# Side-chain swaps in a nanobody against RsfS

The target was ribosomal silencing factor RsfS from Coriobacteriia: MAVTSLELAKTAAIAADQKKAEDILVLDLTGLSDVCDYFVICTGGNARLADAIVDEVREKVTANCGVRPISTEGRDGLNWILIDYGSVVVHVFQPEVRSYYRLERLWADAPRIELDIEGAMTSEIPCADLPEDALAPAFELSEDDLVDNLPESVDPTE

The starting binder was this nanobody: QVQLQESGGGLVQAGGSLRLSCAVSGSIFRIYAMDWYRQAPGKQRELVASLLLPSVTKYADSVKGRFTITRDNAKNTVYLQMNSLKPEDTAVYYCHAILSEADNPDDLYDYWGQGTQVTVSS

In silico complex, binder last:
């Protein structure tokens, strides 16, 4: 059978599951991105497990799909690893980064592919809001400051 | 000490164009994502455009087709080309990045710029 982007994504998800990845999710981007068809997102509970998940995904995608990644990013830190297969990108997170960045929330409008695997995501991961202090710590912008400090109808090229 | 510096904001007439730049400086190990947010007076900050490695982009519906996010990896700089500007686009635009520093490559943090004002007159 021909290997499709969906079959590649499912192979990666199954491989992650075989290494005890948690909250495994496949997002269908085919209506939303011109470059990427699927995200595979999962959680490895610690750095060693995350690294093992990456190894298993790469091994199984090579063995079953005959495809090697274009690149693998973040393997030196193991908090968020990206395995780029072109039309499929595999994301392996440790738990804190998974809940902080909220990649699946950014793409909440993408359909989710049903998975028949033990590690499939079955409930939403508790959300953490973006930190309010992620702005520069020196000040907080206010509506009054913005209005008072902005000239109206001024051409910036003058 | 990583810093994000926006530039390119200003006053422009409706239908005009601006190009925002965000340069990331400091001892950077790896950049994972670069984004643009905006905050209009009396509104919450909203995502405008996101660029995730390797080159996956996402746009707010209100700017899709008018705004384009790109980056120059050699300069650690992200751009927001804003065309067909509307008065509704008036806001402070903030650059945002998810990255790790050279001194702590294992740790990811998010960083914000100070913002640049974009004002679109009718």
């Amino acid at each position: 059978m021909a290997v499709t982007s969906l079959e590649l994504a499912k192979t990666a998800a199954i491989a992650a599951d075989q290494k005890k990845a948690e909250d495994i999710l496949v997002l269908d981007l085919t209506g939303l991105s011109d470059v990427c068809d699927y995200f595979v997102i999962c959680t490895g509970g610690n750095a060693r497990l995350a690294d093992a998940i990456v190894d298993e995904v790469r091994e199984k995608v090579t063995a079953n799909c005959g495809v090697r990644p274009i690149s693998t990013e973040g393997r030196d830190g193991l908090n968020w690893i990206l395995i780029d297969y072109g039309s499929v990108v595999v994301h392996v997170f440790q738990p804190e980064v998974r809940s902080y960045y909220r990649l699946e929330r950014l793409w909440a409008d993408a359909p989710r592919i049903e998975l028949d695997i033990e590690g499939a995501m079955t409930s939403e991961i508790p959300c953490a809001d973006l930190p309010e202090d992620a702005l520069a710590p020196a000040f907080e912008l206010s509506e009054d400051d913005l209005v008072d400090n902005l000239p109206e109808s001024v051409d910036p090229t003058e | 000490q990583v810093q994000l510096q926006e530039s390119g904001g200003g006053l422009v007439q409706a239908g005009g164009s601006l190009r925002l730049s965000c340069a990331v400086s400091g001892s950077i190990f790896r950049i994972y994502a670069m984004d643009w947010y905006r905050q209009a007076p009396g509104k919450q900050r909203e995502l405008v455009a996101s660029l995730l490695l390797p080159s996956v982009t996402k746009y707010a519906d209100s700017v899709k087709g008018r705004f384009t996010i790109t980056r120059d990896n050699a300069k650690n700089t992200v751009y927001l080309q804003m065309n067909s500007l509307k008065p509704e686009d008036t806001a402070v635009y903030y650059c945002h990045a998810i990255l790790s520093e050279a001194d702590n490559p294992d740790d990811l943090y998010d960083y914000w710029g100070q913002g640049t004002q974009v004002t679109v007159s009718s």

The site combined a hydrophobic surface, including target Phe39, Trp80, Leu82, Tyr101 and Trp107, with acidic residues such as Glu73, Asp76 and Asp109. All three of the nanobody's binding loops (CDRs) reached it. Numbering is sequential along each chain and follows no antibody scheme. All structures and outcomes here were computed, and none was measured experimentally.

Round 1. Serine went in place of binder Phe29, a CDR1 residue that had rested against target Asp76. Predicted affinity increased greatly, and the variant became the parent sequence, the basis for further swaps. Ser29 hydrogen-bonded to Asp76, and a hydroxyl probably suited that carboxylate better than an aromatic ring had. The binder also shifted, and its Tyr32 gained a hydrogen bond to the backbone of target Trp80.

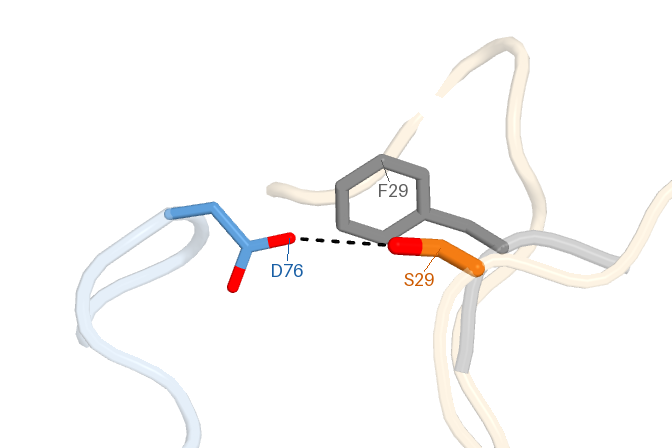
Serine (orange) in place of Phe29 (gray) is shown beside target Asp76 (blue), with the old binder laid onto the new pose. Throughout, dashed lines are the polar contacts of just the one model drawn; the description keeps to bonds found in a majority of the models.

Round 2. CDR3 received valine in place of Ile98, which had touched target Tyr101, and serine in place of Asp106, whose backbone had hydrogen-bonded to target Asn79. Computed binding went up sharply, and both swaps were kept. Those contacts persisted, and Ser106 also lay against target Gly77. Removing a negative charge near target Asp76 may have eased repulsion, though neither swap was tested alone.

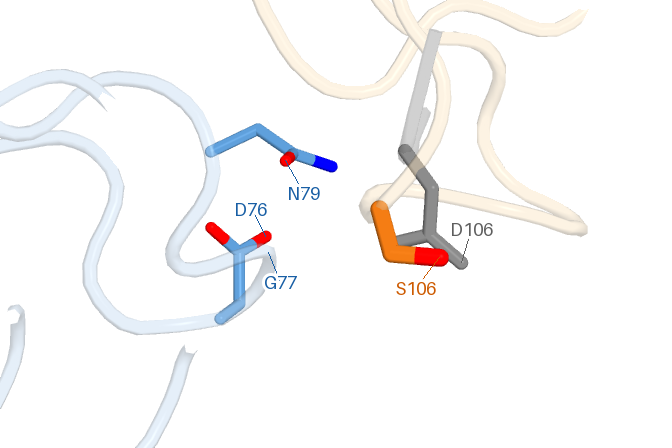
Serine in place of Asp106 is shown with target Asp76, Gly77 and Asn79.

Round 3. Valine was tried in place of CDR2's Leu53, which had only grazed target Leu82 and His91. The swap was expected to hurt badly and was dropped. Val53 still brushed Leu82, but the binder moved and its Pro54 lost contact with target Val89. Leucine may have mattered mainly for the loop's shape.

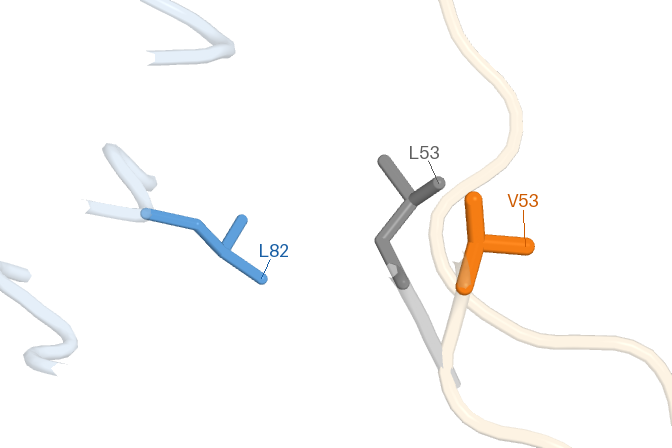
Valine in place of Leu53 appears beside target Leu82.

Round 4. Leucine went in place of CDR2's Thr57, which had scarcely reached target Trp107. Predicted affinity decreased steeply, so the parent sequence stood. Leu57 was just as peripheral, and although the binder shifted, the contacts did not explain the loss.

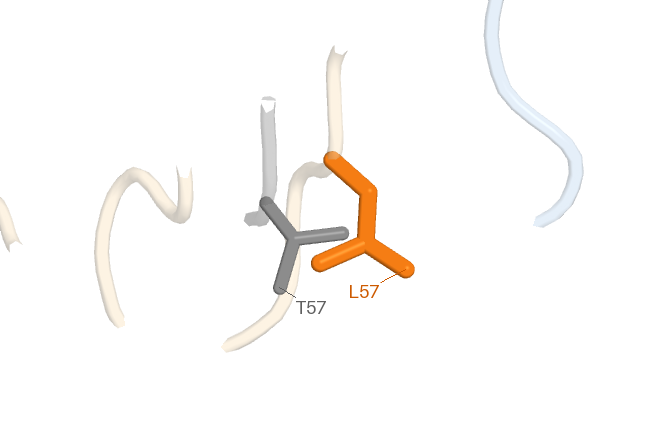
Leucine in place of Thr57 is shown with no target residue near enough to draw.

Round 5. The binder received alanine in place of Thr57, at the fringe of target Trp107, and isoleucine in place of CDR3's Leu108, which had leaned on target Trp80. Together they were expected to help, and both entered the parent sequence. Ala57 stayed peripheral, while Ile108 touched both Trp80 and target Val97, although binder Ala33 drew away from target Tyr101. A better hydrophobic fit at 108 was plausible, but either swap could have been responsible.

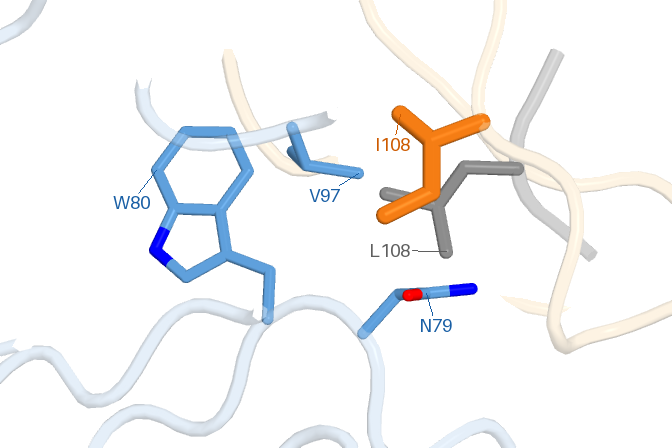
Isoleucine in place of Leu108 is shown with target Asn79, Trp80 and Val97.

Round 6. Arginine was put in place of binder Ile108, which had sat against target Trp80 and Val97. Computed binding went down sharply, and isoleucine stayed. Arg108 found no lasting partner, probably because a long, charged side chain suited this nonpolar patch poorly.

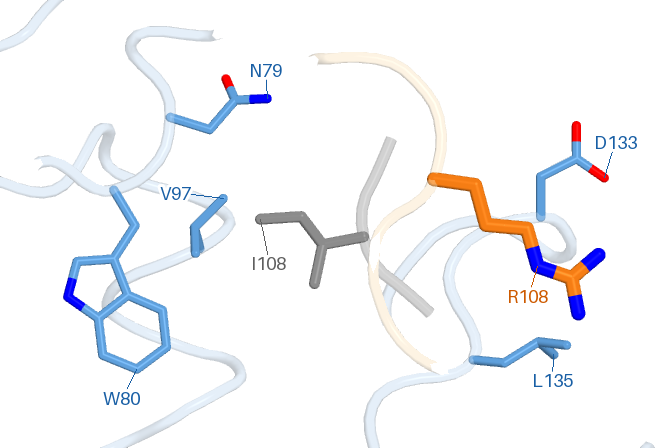
Arginine in place of Ile108 appears with target Asn79, Trp80, Val97, Asp133 and Leu135.

Round 7. CDR1 took phenylalanine in place of Ser29, the hydrogen-bond partner of target Asp76, and glutamine in place of Ala33, which had grazed target Tyr101. A large decrease in predicted affinity ruled the pair out. Gln33 hydrogen-bonded to Tyr101, but Phe29 merely rested on Asp76, and binder Tyr32 lost its bond to the target backbone. Undoing the first round probably accounted for some of the cost.

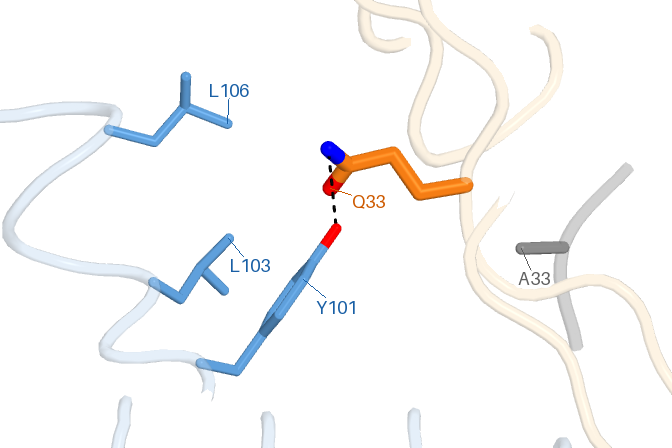
Glutamine in place of Ala33 is shown with target Tyr101, Leu103 and Leu106.

Round 8. CDR2 received methionine in place of Pro54, which had touched target Asp84 and Val89, and valine in place of Lys58. That lysine had formed a salt bridge with target Asp109, hydrogen-bonded to the backbone of target Leu106 and lain against target Trp107 and Phe139. The swaps were expected to hurt severely and were discarded. The binder could no longer be placed reliably, so its new contacts were unknown. Losing proline's rigidity, lysine's interactions or both may have been responsible.

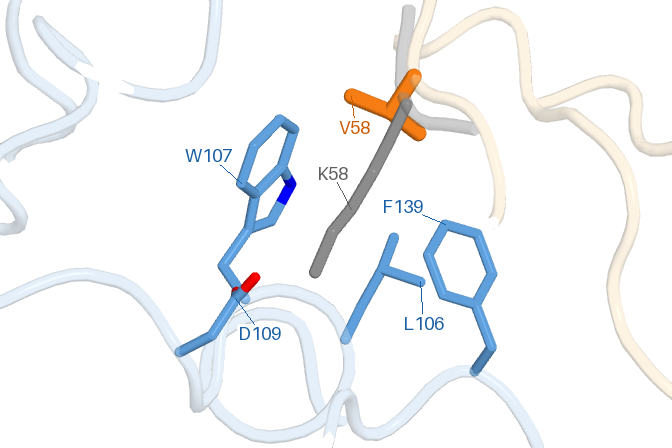
Valine in place of Lys58 is laid onto the earlier pose, beside target Leu106, Trp107, Asp109 and Phe139.

Round 9. Asparagine went in place of binder Arg30, which had formed salt bridges with target Glu73 and Asp76, and tyrosine in place of binder Ile108, the neighbor of target Trp80 and Val97. Computed binding fell far below that of the parent sequence, which was retained. Asn30 hydrogen-bonded to Asp76 and the backbone of target Gly74, while Tyr108 traded Trp80 for target Tyr100. Lost charge pairing and a bulkier ring were both possible causes.

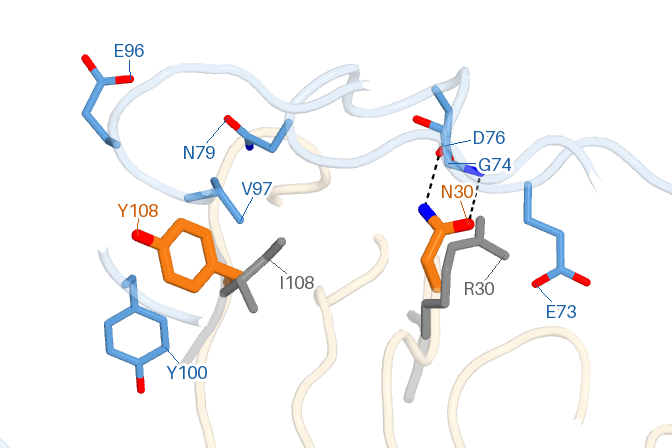
Tyrosine in place of Ile108 and asparagine in place of Arg30 appear with target residues including Glu73, Asp76, Val97 and Tyr100.

Round 10. Alanine was tried in place of CDR2's Val56, which had nestled against target Cys36, Phe39 and Trp107. Predicted affinity decreased greatly, and valine was kept. Ala56 reached both rings but not Cys36, suggesting that a lone methyl group underfilled this hydrophobic hollow.

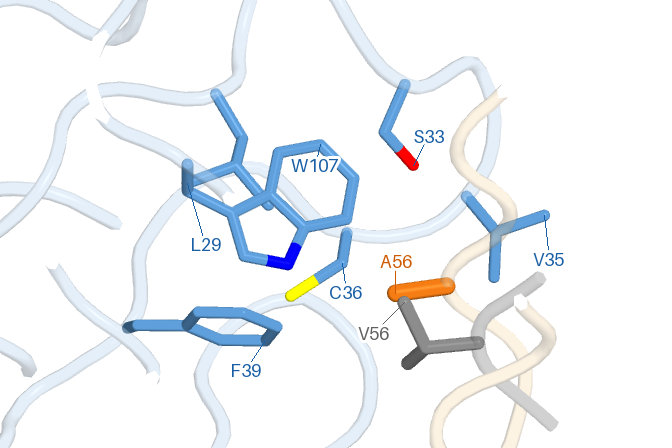
Alanine in place of Val56 is shown among target residues including Cys36, Phe39 and Trp107.

Round 11. Phenylalanine went in place of binder Arg30, which had touched target Gly74 and paired with target Glu73 and Asp76. Computed binding went down, and the swap was set aside. The ring lay against Glu73, but the salt bridges vanished and binder Tyr32 left target Leu82. This acidic loop appeared to prefer positive charge to bulk alone.

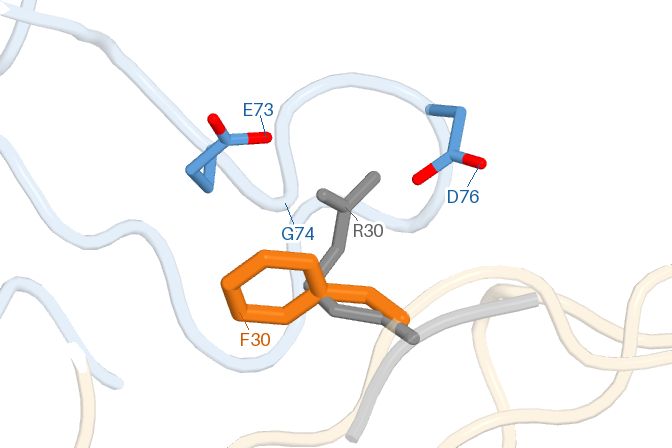
Phenylalanine in place of Arg30 appears with target Glu73, Gly74 and Asp76.

Round 12. The binder took glycine in place of Ala33, which had brushed target Tyr101, and isoleucine in place of Val56, which had contacted target Cys36, Phe39 and Trp107. This combination was expected to hurt greatly and was not kept. Ile56 held the same partners, Gly33 had no stable one, and binder Ile108 slipped from target Val97. Crowding at 56 or a floppier CDR1 could have explained the result.

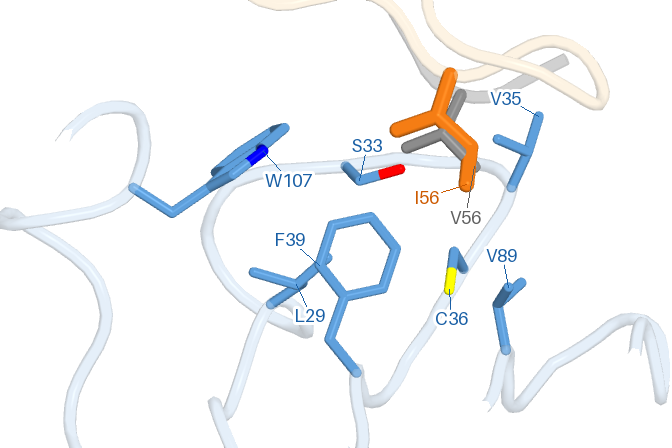
Isoleucine in place of Val56 is shown among target residues including Cys36, Phe39, Val89 and Trp107.

Round 13. Asparagine went in place of binder Arg30, the salt-bridge partner of target Glu73 and Asp76, and phenylalanine in place of binder Leu53, which had skimmed target Leu82. Predicted affinity dropped steeply, leaving the parent sequence unchanged. Asn30 again offered hydrogen bonds instead of salt bridges, Phe53 remained marginal, and binder Leu52 lost target Tyr101. The missing charge was a likely contributor, although position 53 had also been sensitive on its own.

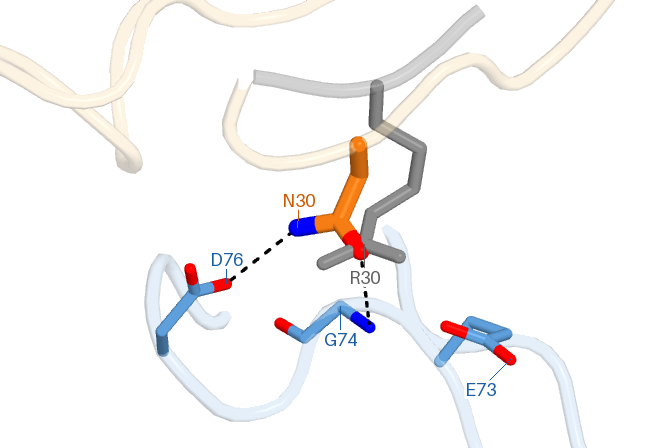
Asparagine in place of Arg30 is shown beside target Glu73, Gly74 and Asp76.

Round 14. The binder received glutamate in place of Lys58, which had engaged target Leu106, Trp107, Asp109 and Phe139, and valine in place of Ile108, which had touched target Trp80 and Val97. Computed binding went down heavily, and neither swap was adopted. No dependable bound arrangement emerged. Repulsion between Glu58 and target Asp109 was a reasonable guess, but valine's share was unknown.

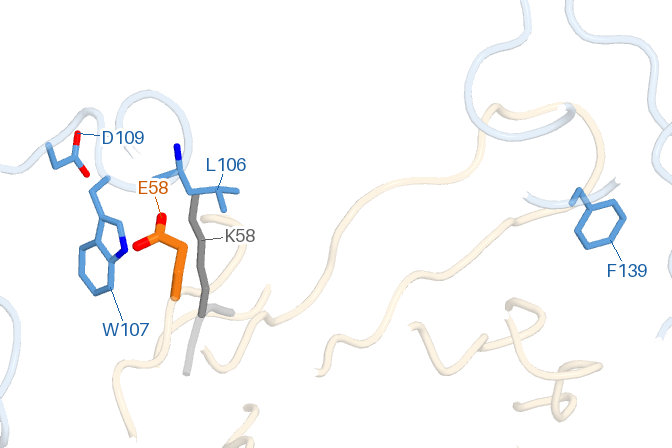
Glutamate in place of Lys58 appears with target Leu106, Trp107, Asp109 and Phe139.

Round 15. Phenylalanine went in place of binder Tyr32, which had touched target Trp80 and Leu82 and hydrogen-bonded to the Trp80 backbone. With it came proline in place of binder Ser106, which had contacted target Gly77 and Asn79. Predicted affinity decreased greatly, and both were rejected. Phe32 kept only its packing against Trp80, while Pro106 kept the backbone bond to Asn79 but lost Gly77. The missing tyrosine hydroxyl or a stiffened CDR3 may have been responsible.

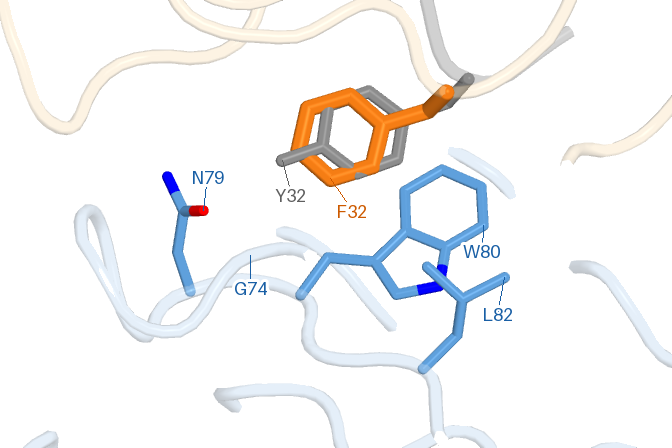
Phenylalanine in place of Tyr32 is shown with target Gly74, Asn79, Trp80 and Leu82.

The best design overall came from round 5, carrying Ser29, Ala57, Val98, Ser106 and Ile108. Its interface was modelled with confidence, and its computed binding was far above that of the start.

Its sequence was: QVQLQESGGGLVQAGGSLRLSCAVSGSISRIYAMDWYRQAPGKQRELVASLLLPSVAKYADSVKGRFTITRDNAKNTVYLQMNSLKPEDTAVYYCHAVLSEADNPSDIYDYWGQGTQVTVSS

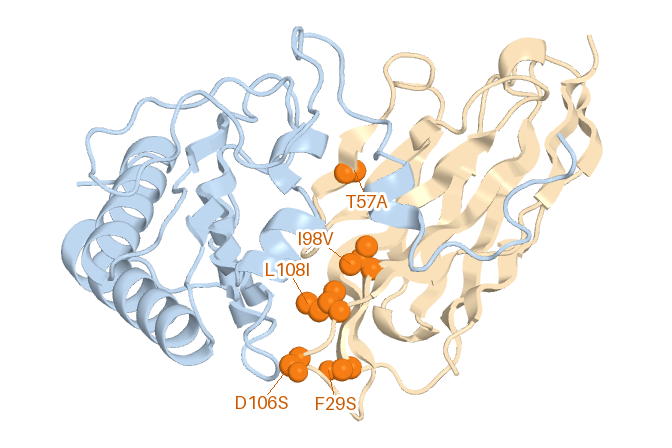
The final complex shows the target in pale blue and the binder in pale orange, with side chains that differ from the start as orange spheres.

Against the target's acidic Glu73 and Asp76, the predictions favored a small hydrogen-bond donor at binder position 29 and arginine at 30, perhaps aided by a neutral serine at 106. Binder Lys58 supplied another positive charge opposite target Asp109, and both paired swaps that removed it left no reliable pose.

On the hydrophobic surface, the predictions favored medium-sized nonpolar side chains: binder Val56 against target Cys36, Phe39 and Trp107, and binder Ile108 against target Trp80 and Val97. Binder Tyr32 combined packing with a hydrogen bond to the target backbone, while binder Pro54 and the never-varied Leu52 added further packing. The predictions argued against removing either positive charge, shrinking binder residue 56 or putting arginine at 108. They also disfavored valine at binder position 53 and leucine at 57, even though both positions hardly met the target.